Engineer: The target is a DUF1292 domain-containing protein from Eubacteriales: MLSKLAKNQYVKLVKEDENKGKEVEYGVVLHEHDNKYDIMSIGFENKNGVFLGYPTEVNNLVQTYTTEDAMFYEVKEDEVRRKMNIWLEKNCGK

The starting nanobody, numbered sequentially, is: EVQLVESGGGLVQPGGSLRLSCAASGFTFSNYWMSWVRQAPGKGLEWVATILPLEGLTYYVDSVKGRFTISRDNAKKSLYLQMNSLRAEDTAVYYCARLKQPKSRGEPSGYFDHRGQGTLVTVSS

Co-folded model of the target and the binder:
């Protein structure tokens, strides 16, 4: 679990909701200022833990976080890119 | 009305290069994930590359990694594909495509809701 994030870092975000349970997202840190981080969400895990890309509008992709808003975990860029490639290959062309 | 117009295709020898362009209009181009897809003669659509709206994050099908470069110019509402080291198997009609934005996280996504008429790339000796 990370207590500090850096620009251009890939991160796994884990949020707990009493009603919805565990929510898992993947993002890229775009900007850091005053212990706040602007993070662009690029995908999430469904209830079965499967990665899904999330091609929504920019204003829904980028959110501002502090380290108290979610649990942040380091994730390797190559791992996220592999997950994204699998999703893109499976879902493009329809 | 959403419009996507591809250009830059042509006939080229193996090992050659081409640069494809796509002019977009009728929507906020800078907000969308944009892709190139291709269709070889007698085949289905194949995803080639995708570029995200911010930071220029890019993704490629394995067969084109290191040879093709996707890029965008949000000010010009334009999408590009630089294709180097072309091979016969790259012969296809190339389409510029906009990914459909889902209404919510639970809805199906990853489909293209618009694409252009395409531009033909022929790689032949």
């Amino acid at each position: 679990m990370l207590s500090k994030l850096a620009k251009n870092q890939y991160v796994k975000l884990v949020k707990e909701d009493e009603n919805k349970g565990k929510e898992v997202e993947y993002g890229v840190v775009l900007h850091e200022h005053d212990n706040k981080y602007d993070i662009m969400s690029i995908g999430f895990e469904n209830k079965n833990g499967v990665f899904l890309g999330y091609p929504t509008e920019v204003n829904n992709l980028v959110q501002t976080y502090t380290t108290e808003d979610a649990m942040f975990y380091e994730v390797k860029e190559d791992e996220v890119r592999r997950k994204m490639n699998i999703w893109l290959e499976k879902n493009c062309g329809k | 009305e959403v419009q996507l117009v591809e250009s830059g295709g042509g006939l080229v020898q193996p090992g050659g290069s081409l640069r494809l362009s796509c002019a977009a209009s009728g929507f906020t181009f800078s907000n969308y994930w944009m892709s190139w897809v291709r269709q070889a003669p007698g085949k289905g659509l194949e995803w080639v590359a995708t570029i995200l709206p911010l930071e220029g994050l890019t993704y490629y099908v394995d067969s084109v990694k290191g040879r093709f470069t996707i890029s965008r110019d949000n000010a010009k509402k334009s999408l590009y594909l630089q294709m180097n080291s072309l091979r016969a198997e790259d012969t296809a009609v190339y389409y510029c495509a906009r990914l459909k934005q889902p209404k919510s996280r639970g809805e199906p996504s990853g489909y293209f809701d618009h694409r252009g008429q395409g531009t033909l790339v022929t790689v032949s000796s």

Analyst: Every structure and outcome here is computed, and none has experimental confirmation.

Engineer: In the binder's CDR3, Arg105 forms a salt bridge with target Glu25 and lies against Phe44 and Tyr54. Where does R105P land relative to the start, our reference?

Analyst: On par in the prediction, so Arg105 stays. Proline touches only target Tyr54, suggesting the salt bridge is dispensable here.

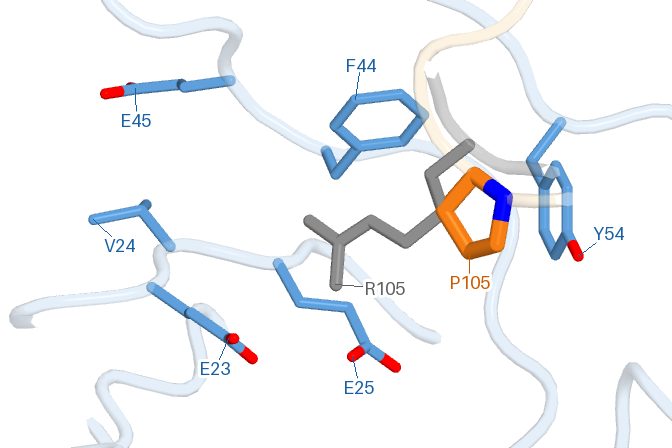
R105P near target Glu25, Phe44 and Tyr54, with the old side chain gray, the new orange and the target blue. In every panel, a dashed line is a polar contact in that particular model; the description keeps to bonds found in a majority of the models.

Engineer: CDR2 Leu54 touches target Met40 and Val58; in CDR3, Gln101 meets target Pro55 and Thr56, and Phe112 meets target Cys92. How would you classify L54T/Q101N/F112Y?

Analyst: Predicted binding is essentially unchanged, so the reference stands. Tyr112 hydrogen-bonds to target Cys92's backbone, perhaps offsetting the fainter contacts of the shorter Thr54 and Asn101.

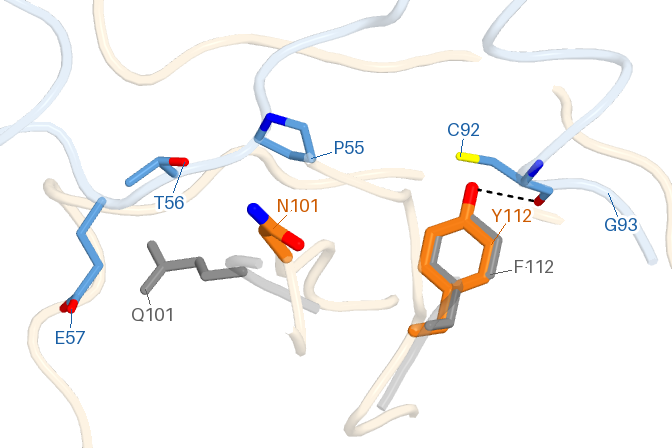
Q101N/F112Y near target Pro55, Thr56 and Cys92.

Engineer: CDR2 Leu52 and Leu57 cover target Val28, Met40 and Ile42, while CDR3 Ser109 skims the target around Pro55 and Trp87. With L52Y/L57S/S109L, which way would binding move?

Analyst: Sharply downward, most likely. No reliable pose emerges, so disruption of CDR2's hydrophobic fit is only a guess.

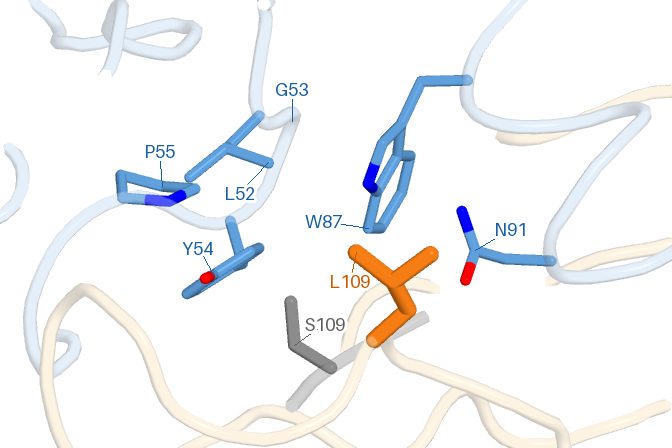
S109L near target Gly53, Pro55 and Trp87.

Engineer: CDR3 Tyr111 grazes target Asn91. Where does Y111K land against the reference?

Analyst: Above it in the prediction, becoming the new reference. Lys111 holds no steady contact, and binder Leu99 shifts from target Trp87 to Cys92. Neither clearly explains the gain.

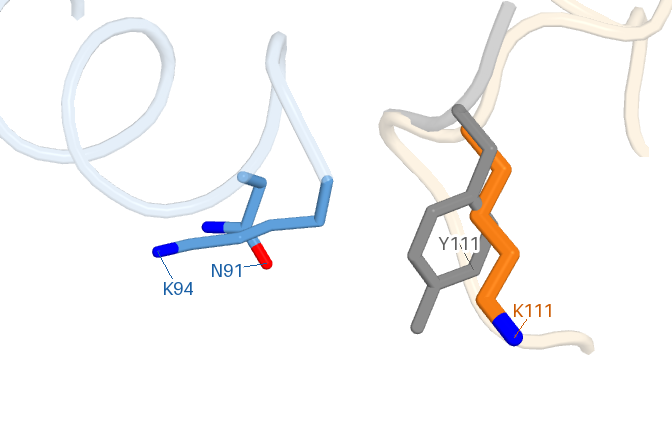
Y111K near target Asn91 and Lys94.

Engineer: CDR1 Trp33 nestles against target Ile42, Tyr54, Pro55 and Met84. Does W33Y leave binding increased, decreased or unchanged?

Analyst: Decreased, as modelled. Tyr33 hydrogen-bonds to target Tyr54's backbone and touches Pro55 and Leu61, but loses Ile42 and Met84. The larger indole probably fills this hydrophobic site better.

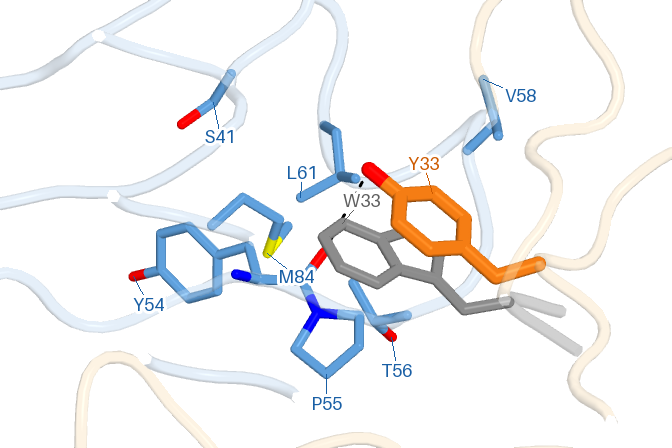
W33Y near target Tyr54, Pro55, Leu61 and Met84.

Engineer: Binder Trp33 therefore keeps that site, while Leu52 touches target Ile42 and Ser109 hydrogen-bonds to target Gly53. If the reference acquires W33P/L52N/S109R, where would binding go?

Analyst: Far downward, the prediction says. Pro33 retains only target Pro55, Asn52 meets target Met40, and Arg109 meets target Trp87. Losing the indole plausibly contributes, though this trial cannot separate the swaps.

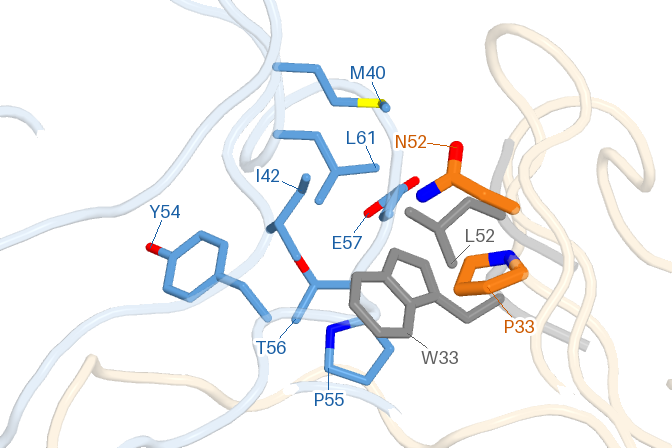
W33P/L52N near target Met40, Ile42 and Pro55.

Engineer: Binder Arg105 still pairs with target Glu25, close to the target's positive Lys15. Where does R105K land?

Analyst: It is predicted on par and isn't kept. Lysine preserves the salt bridge and the contacts with target Phe44 and Tyr54, apparently doing the same job.

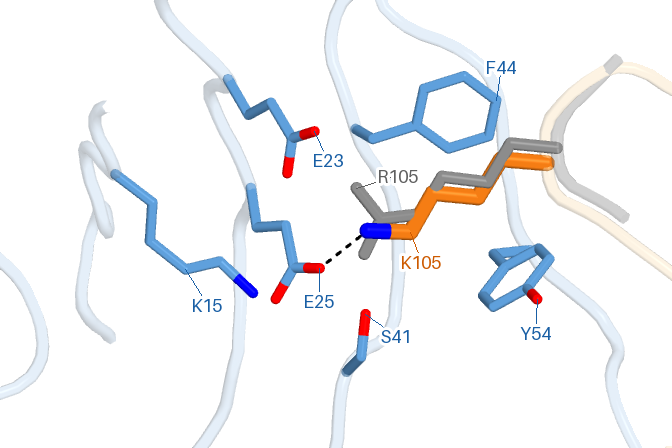
R105K near target Lys15, Glu25, Phe44 and Tyr54.

Engineer: CDR1 Asn31 touches target Val58, which binder Ser30 grazes, and CDR2 Tyr59 rests on the target's helical Arg81, Met84 and Leu88. How would you classify S30T/N31L/Y59H?

Analyst: Predicted binding is greatly decreased. His59 keeps those contacts and hydrogen-bonds to target Asn85, but both CDR1 positions disengage and binder Leu57 loses target Met40. Those losses may outweigh the added bond.

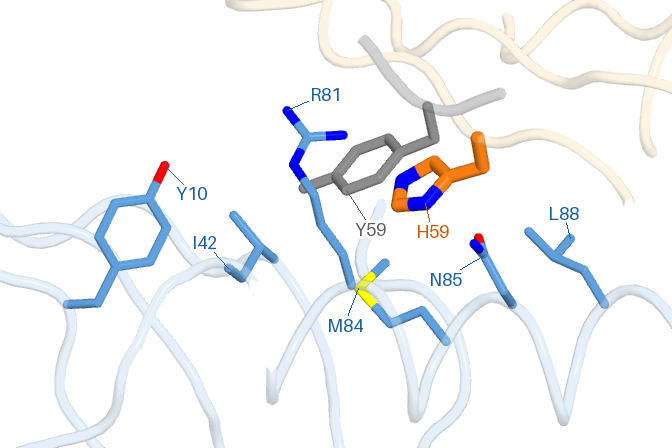
Y59H near target Arg81, Met84, Asn85 and Leu88.

Engineer: Binder Ser30 grazes target Val58; in CDR3, Pro102 touches target Tyr54 and Pro55, and Gly110 skims target Trp87, Asn91 and Cys92. Which way would S30G/P102Q/G110E move binding?

Analyst: Upward, as computed, and all three join the reference. Gln102 keeps proline's contacts and adds backbone hydrogen bonds with target Pro55, Thr56 and Glu57, while Gly30 and Glu110 have no steady partners. Replacing proline frees a backbone NH, which may help, but the swaps come together.

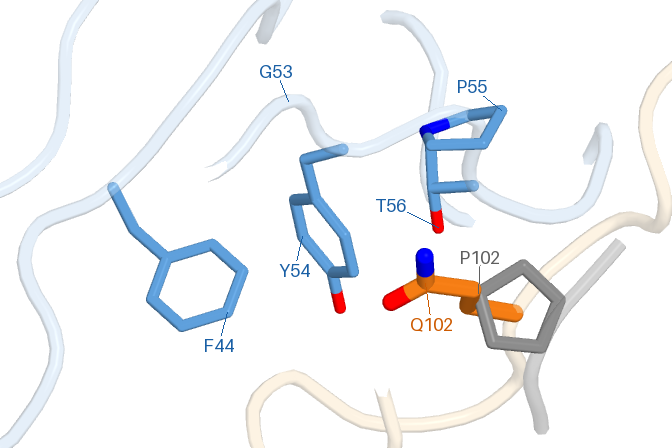
P102Q near target Tyr54, Pro55 and Thr56.

Engineer: CDR3 Lys103 lies against target Glu57. Where does K103R land?

Analyst: Level with the reference in the prediction, so lysine stays. Arginine keeps that contact and charge, probably making them interchangeable.

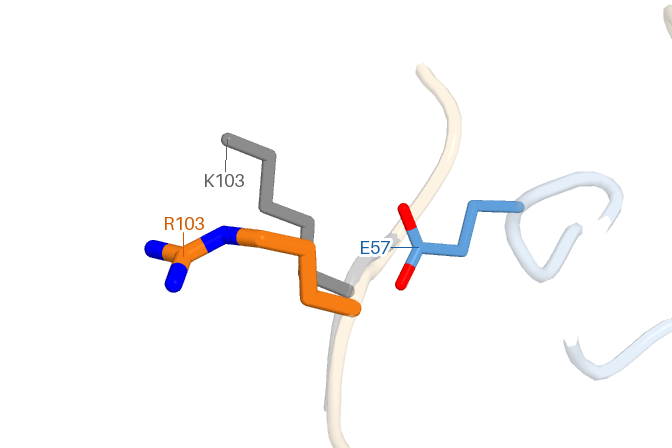
K103R near target Glu57.

Engineer: In CDR2, Pro53 touches target Leu61, Leu57 covers target Val28 and Met40, and Tyr59 rests on the target helix. How would you classify P53L/L57V/Y59A?

Analyst: A large predicted decrease, with no trustworthy pose. Shrinking two side chains and removing a rigid proline might undermine CDR2's fit.

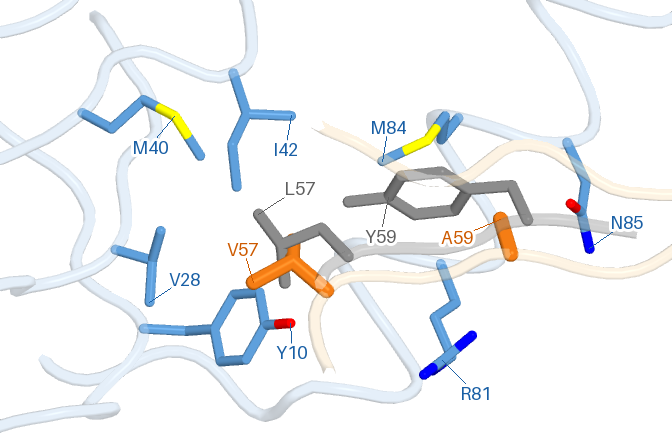
L57V/Y59A near target Val28, Met40, Arg81 and Met84.

Engineer: CDR2 Gly56 has no steady partner; in CDR3, Leu99 touches target Pro55 and Trp87, and Ser104 grazes target Tyr54. With G56I/L99Y/S104H, where would binding go?

Analyst: Upward, by prediction, and this becomes the reference. Tyr99 keeps both contacts and reaches target Leu88, while Ile56 and His104 only brush target Asn8 and Tyr54, respectively. The aromatic ring may fill more hydrophobic space, though its contribution isn't isolated.

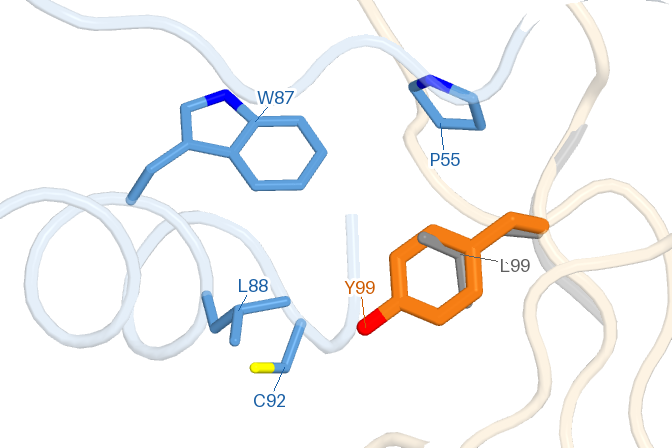
L99Y near target Pro55, Trp87 and Leu88.

Engineer: Binder Glu110 makes no lasting target contact. Where does the reversal E110G land?

Analyst: Below the reference, as modelled. Gly110 gains a backbone hydrogen bond with target Gly93, but binder Trp33 loses target Ile42, and framework Leu45 loses target Cys92 and Gly93. Glutamate may help indirectly by restricting the loop's shape.

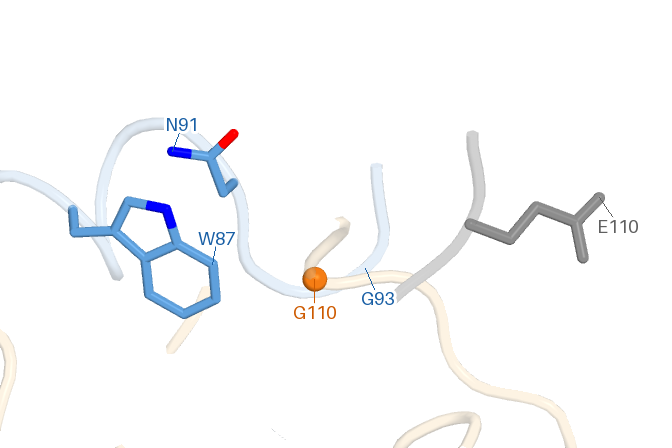
E110G near target Trp87, Asn91 and Gly93, with the old binder laid onto the new pose.

Engineer: In CDR3, Gln101 touches target Thr56 and Glu57, Arg105 now pairs with target Glu23 and Glu25, and Glu107 meets target Asn46 and Leu52. How would you classify Q101S/R105P/E107S?

Analyst: Expected binding is greatly decreased. Ser101 hydrogen-bonds to target Thr56 and Glu57, but Pro105 forfeits both salt bridges and Ser107 disengages. R105P alone is neutral in the starting design, so the cost may reflect the other swaps or arginine's expanded role.

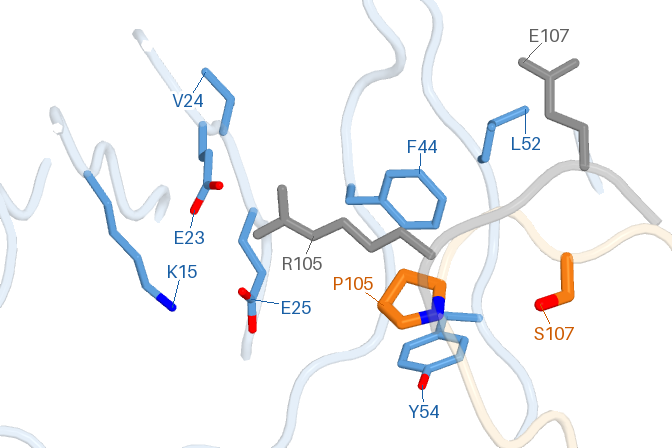
R105P/E107S near target Glu23, Glu25 and Leu52.

Engineer: Binder Lys103 touches target Glu57 and now has a backbone hydrogen bond to target Asn60. If this reference acquires K103R, which way would binding move?

Analyst: Probably nowhere; the prediction stays flat and lysine remains. Arginine adds a salt bridge with target Glu57, perhaps repaying little beyond the cost of shedding water.

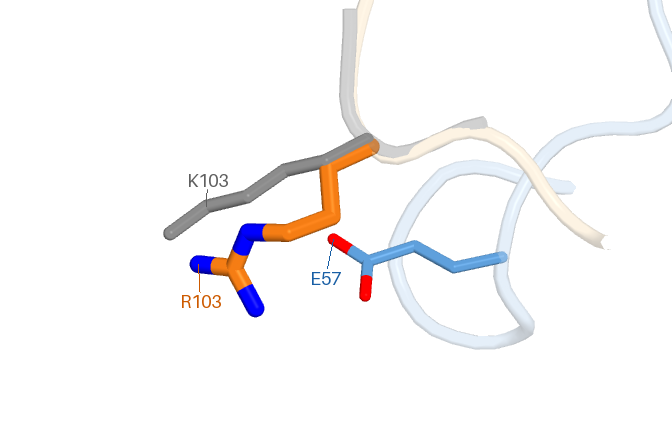
K103R beside target Glu57.

Engineer: Binder Tyr99 spans target Pro55, Trp87 and Leu88, Gln101 meets target Thr56 and Glu57, and Arg105 holds its salt bridges. Where does Y99V/Q101S/R105P land?

Analyst: Below the reference, as computed. Val99 reaches only target Pro55, Ser101 makes faint contact, and Pro105 keeps just target Phe44 and Tyr54. Lost packing and charge pairing may both contribute.

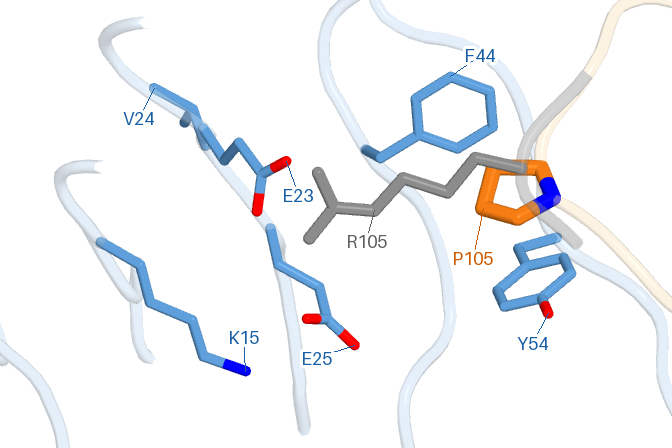
R105P near target Glu23, Glu25, Phe44 and Tyr54.

Engineer: Binder Lys103 meets target Glu57 and Asn60, His104 grazes target Tyr54, and Lys111 now hydrogen-bonds to the backbone of target Trp87, Leu88 and Lys90. How would you classify K103G/H104R/K111S?

Analyst: Predicted binding is greatly decreased. Gly103's backbone bonds to target Tyr54, which Arg104 only brushes, and Ser111 bonds to target Asn91 instead. Lys111 plausibly caps the helix end, where carbonyls welcome positive charge, but this trial doesn't isolate it.

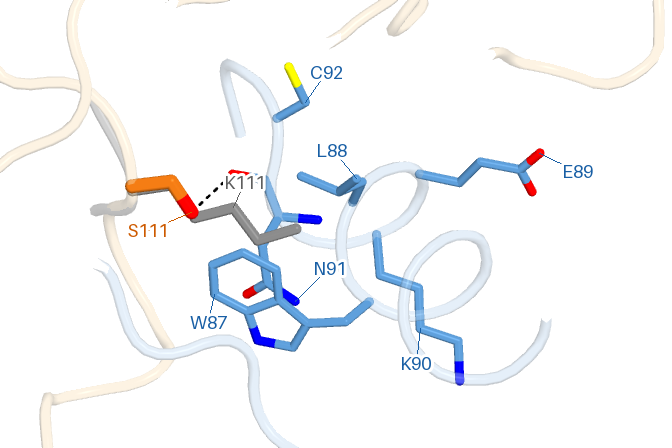
K111S near target Trp87, Leu88, Lys90 and Asn91.

Engineer: Which design is best overall?

Analyst: The one carrying S30G/G56I/L99Y/P102Q/S104H/G110E/Y111K, predicted to be far better than the start, with a confidently modelled interface: EVQLVESGGGLVQPGGSLRLSCAASGFTFGNYWMSWVRQAPGKGLEWVATILPLEILTYYVDSVKGRFTISRDNAKKSLYLQMNSLRAEDTAVYYCARYKQQKHRGEPSEKFDHRGQGTLVTVSS

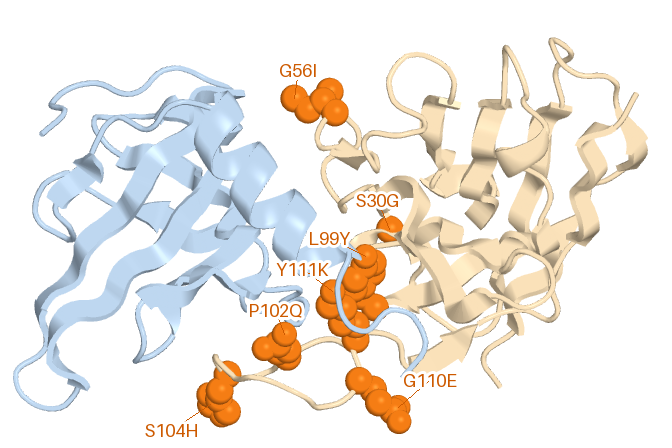
The final complex, with the target pale blue, the binder pale orange and changed side chains as orange spheres.

Engineer: What does this target want from a binder?

Analyst: The predictions favor a broad hydrophobic face: Trp33 against target Ile42, Tyr54 and Met84, CDR2 leucines over the target's strands, and Trp47, Tyr59 and Tyr99 along its helix. In CDR3, they favor backbone hydrogen bonding from Gln102, lysine or arginine at 103 and 105 near target glutamates, glutamate over glycine at 110, and Lys111 at the target helix's end.

Single swaps support binder Trp33, Glu110 and Lys111; the other preferences rest on contacts or grouped swaps. The predictions discourage shrinking the aromatic anchors, stripping several CDR2 or CDR3 contacts together, or trading hydrophobic coverage for an extra hydrogen bond.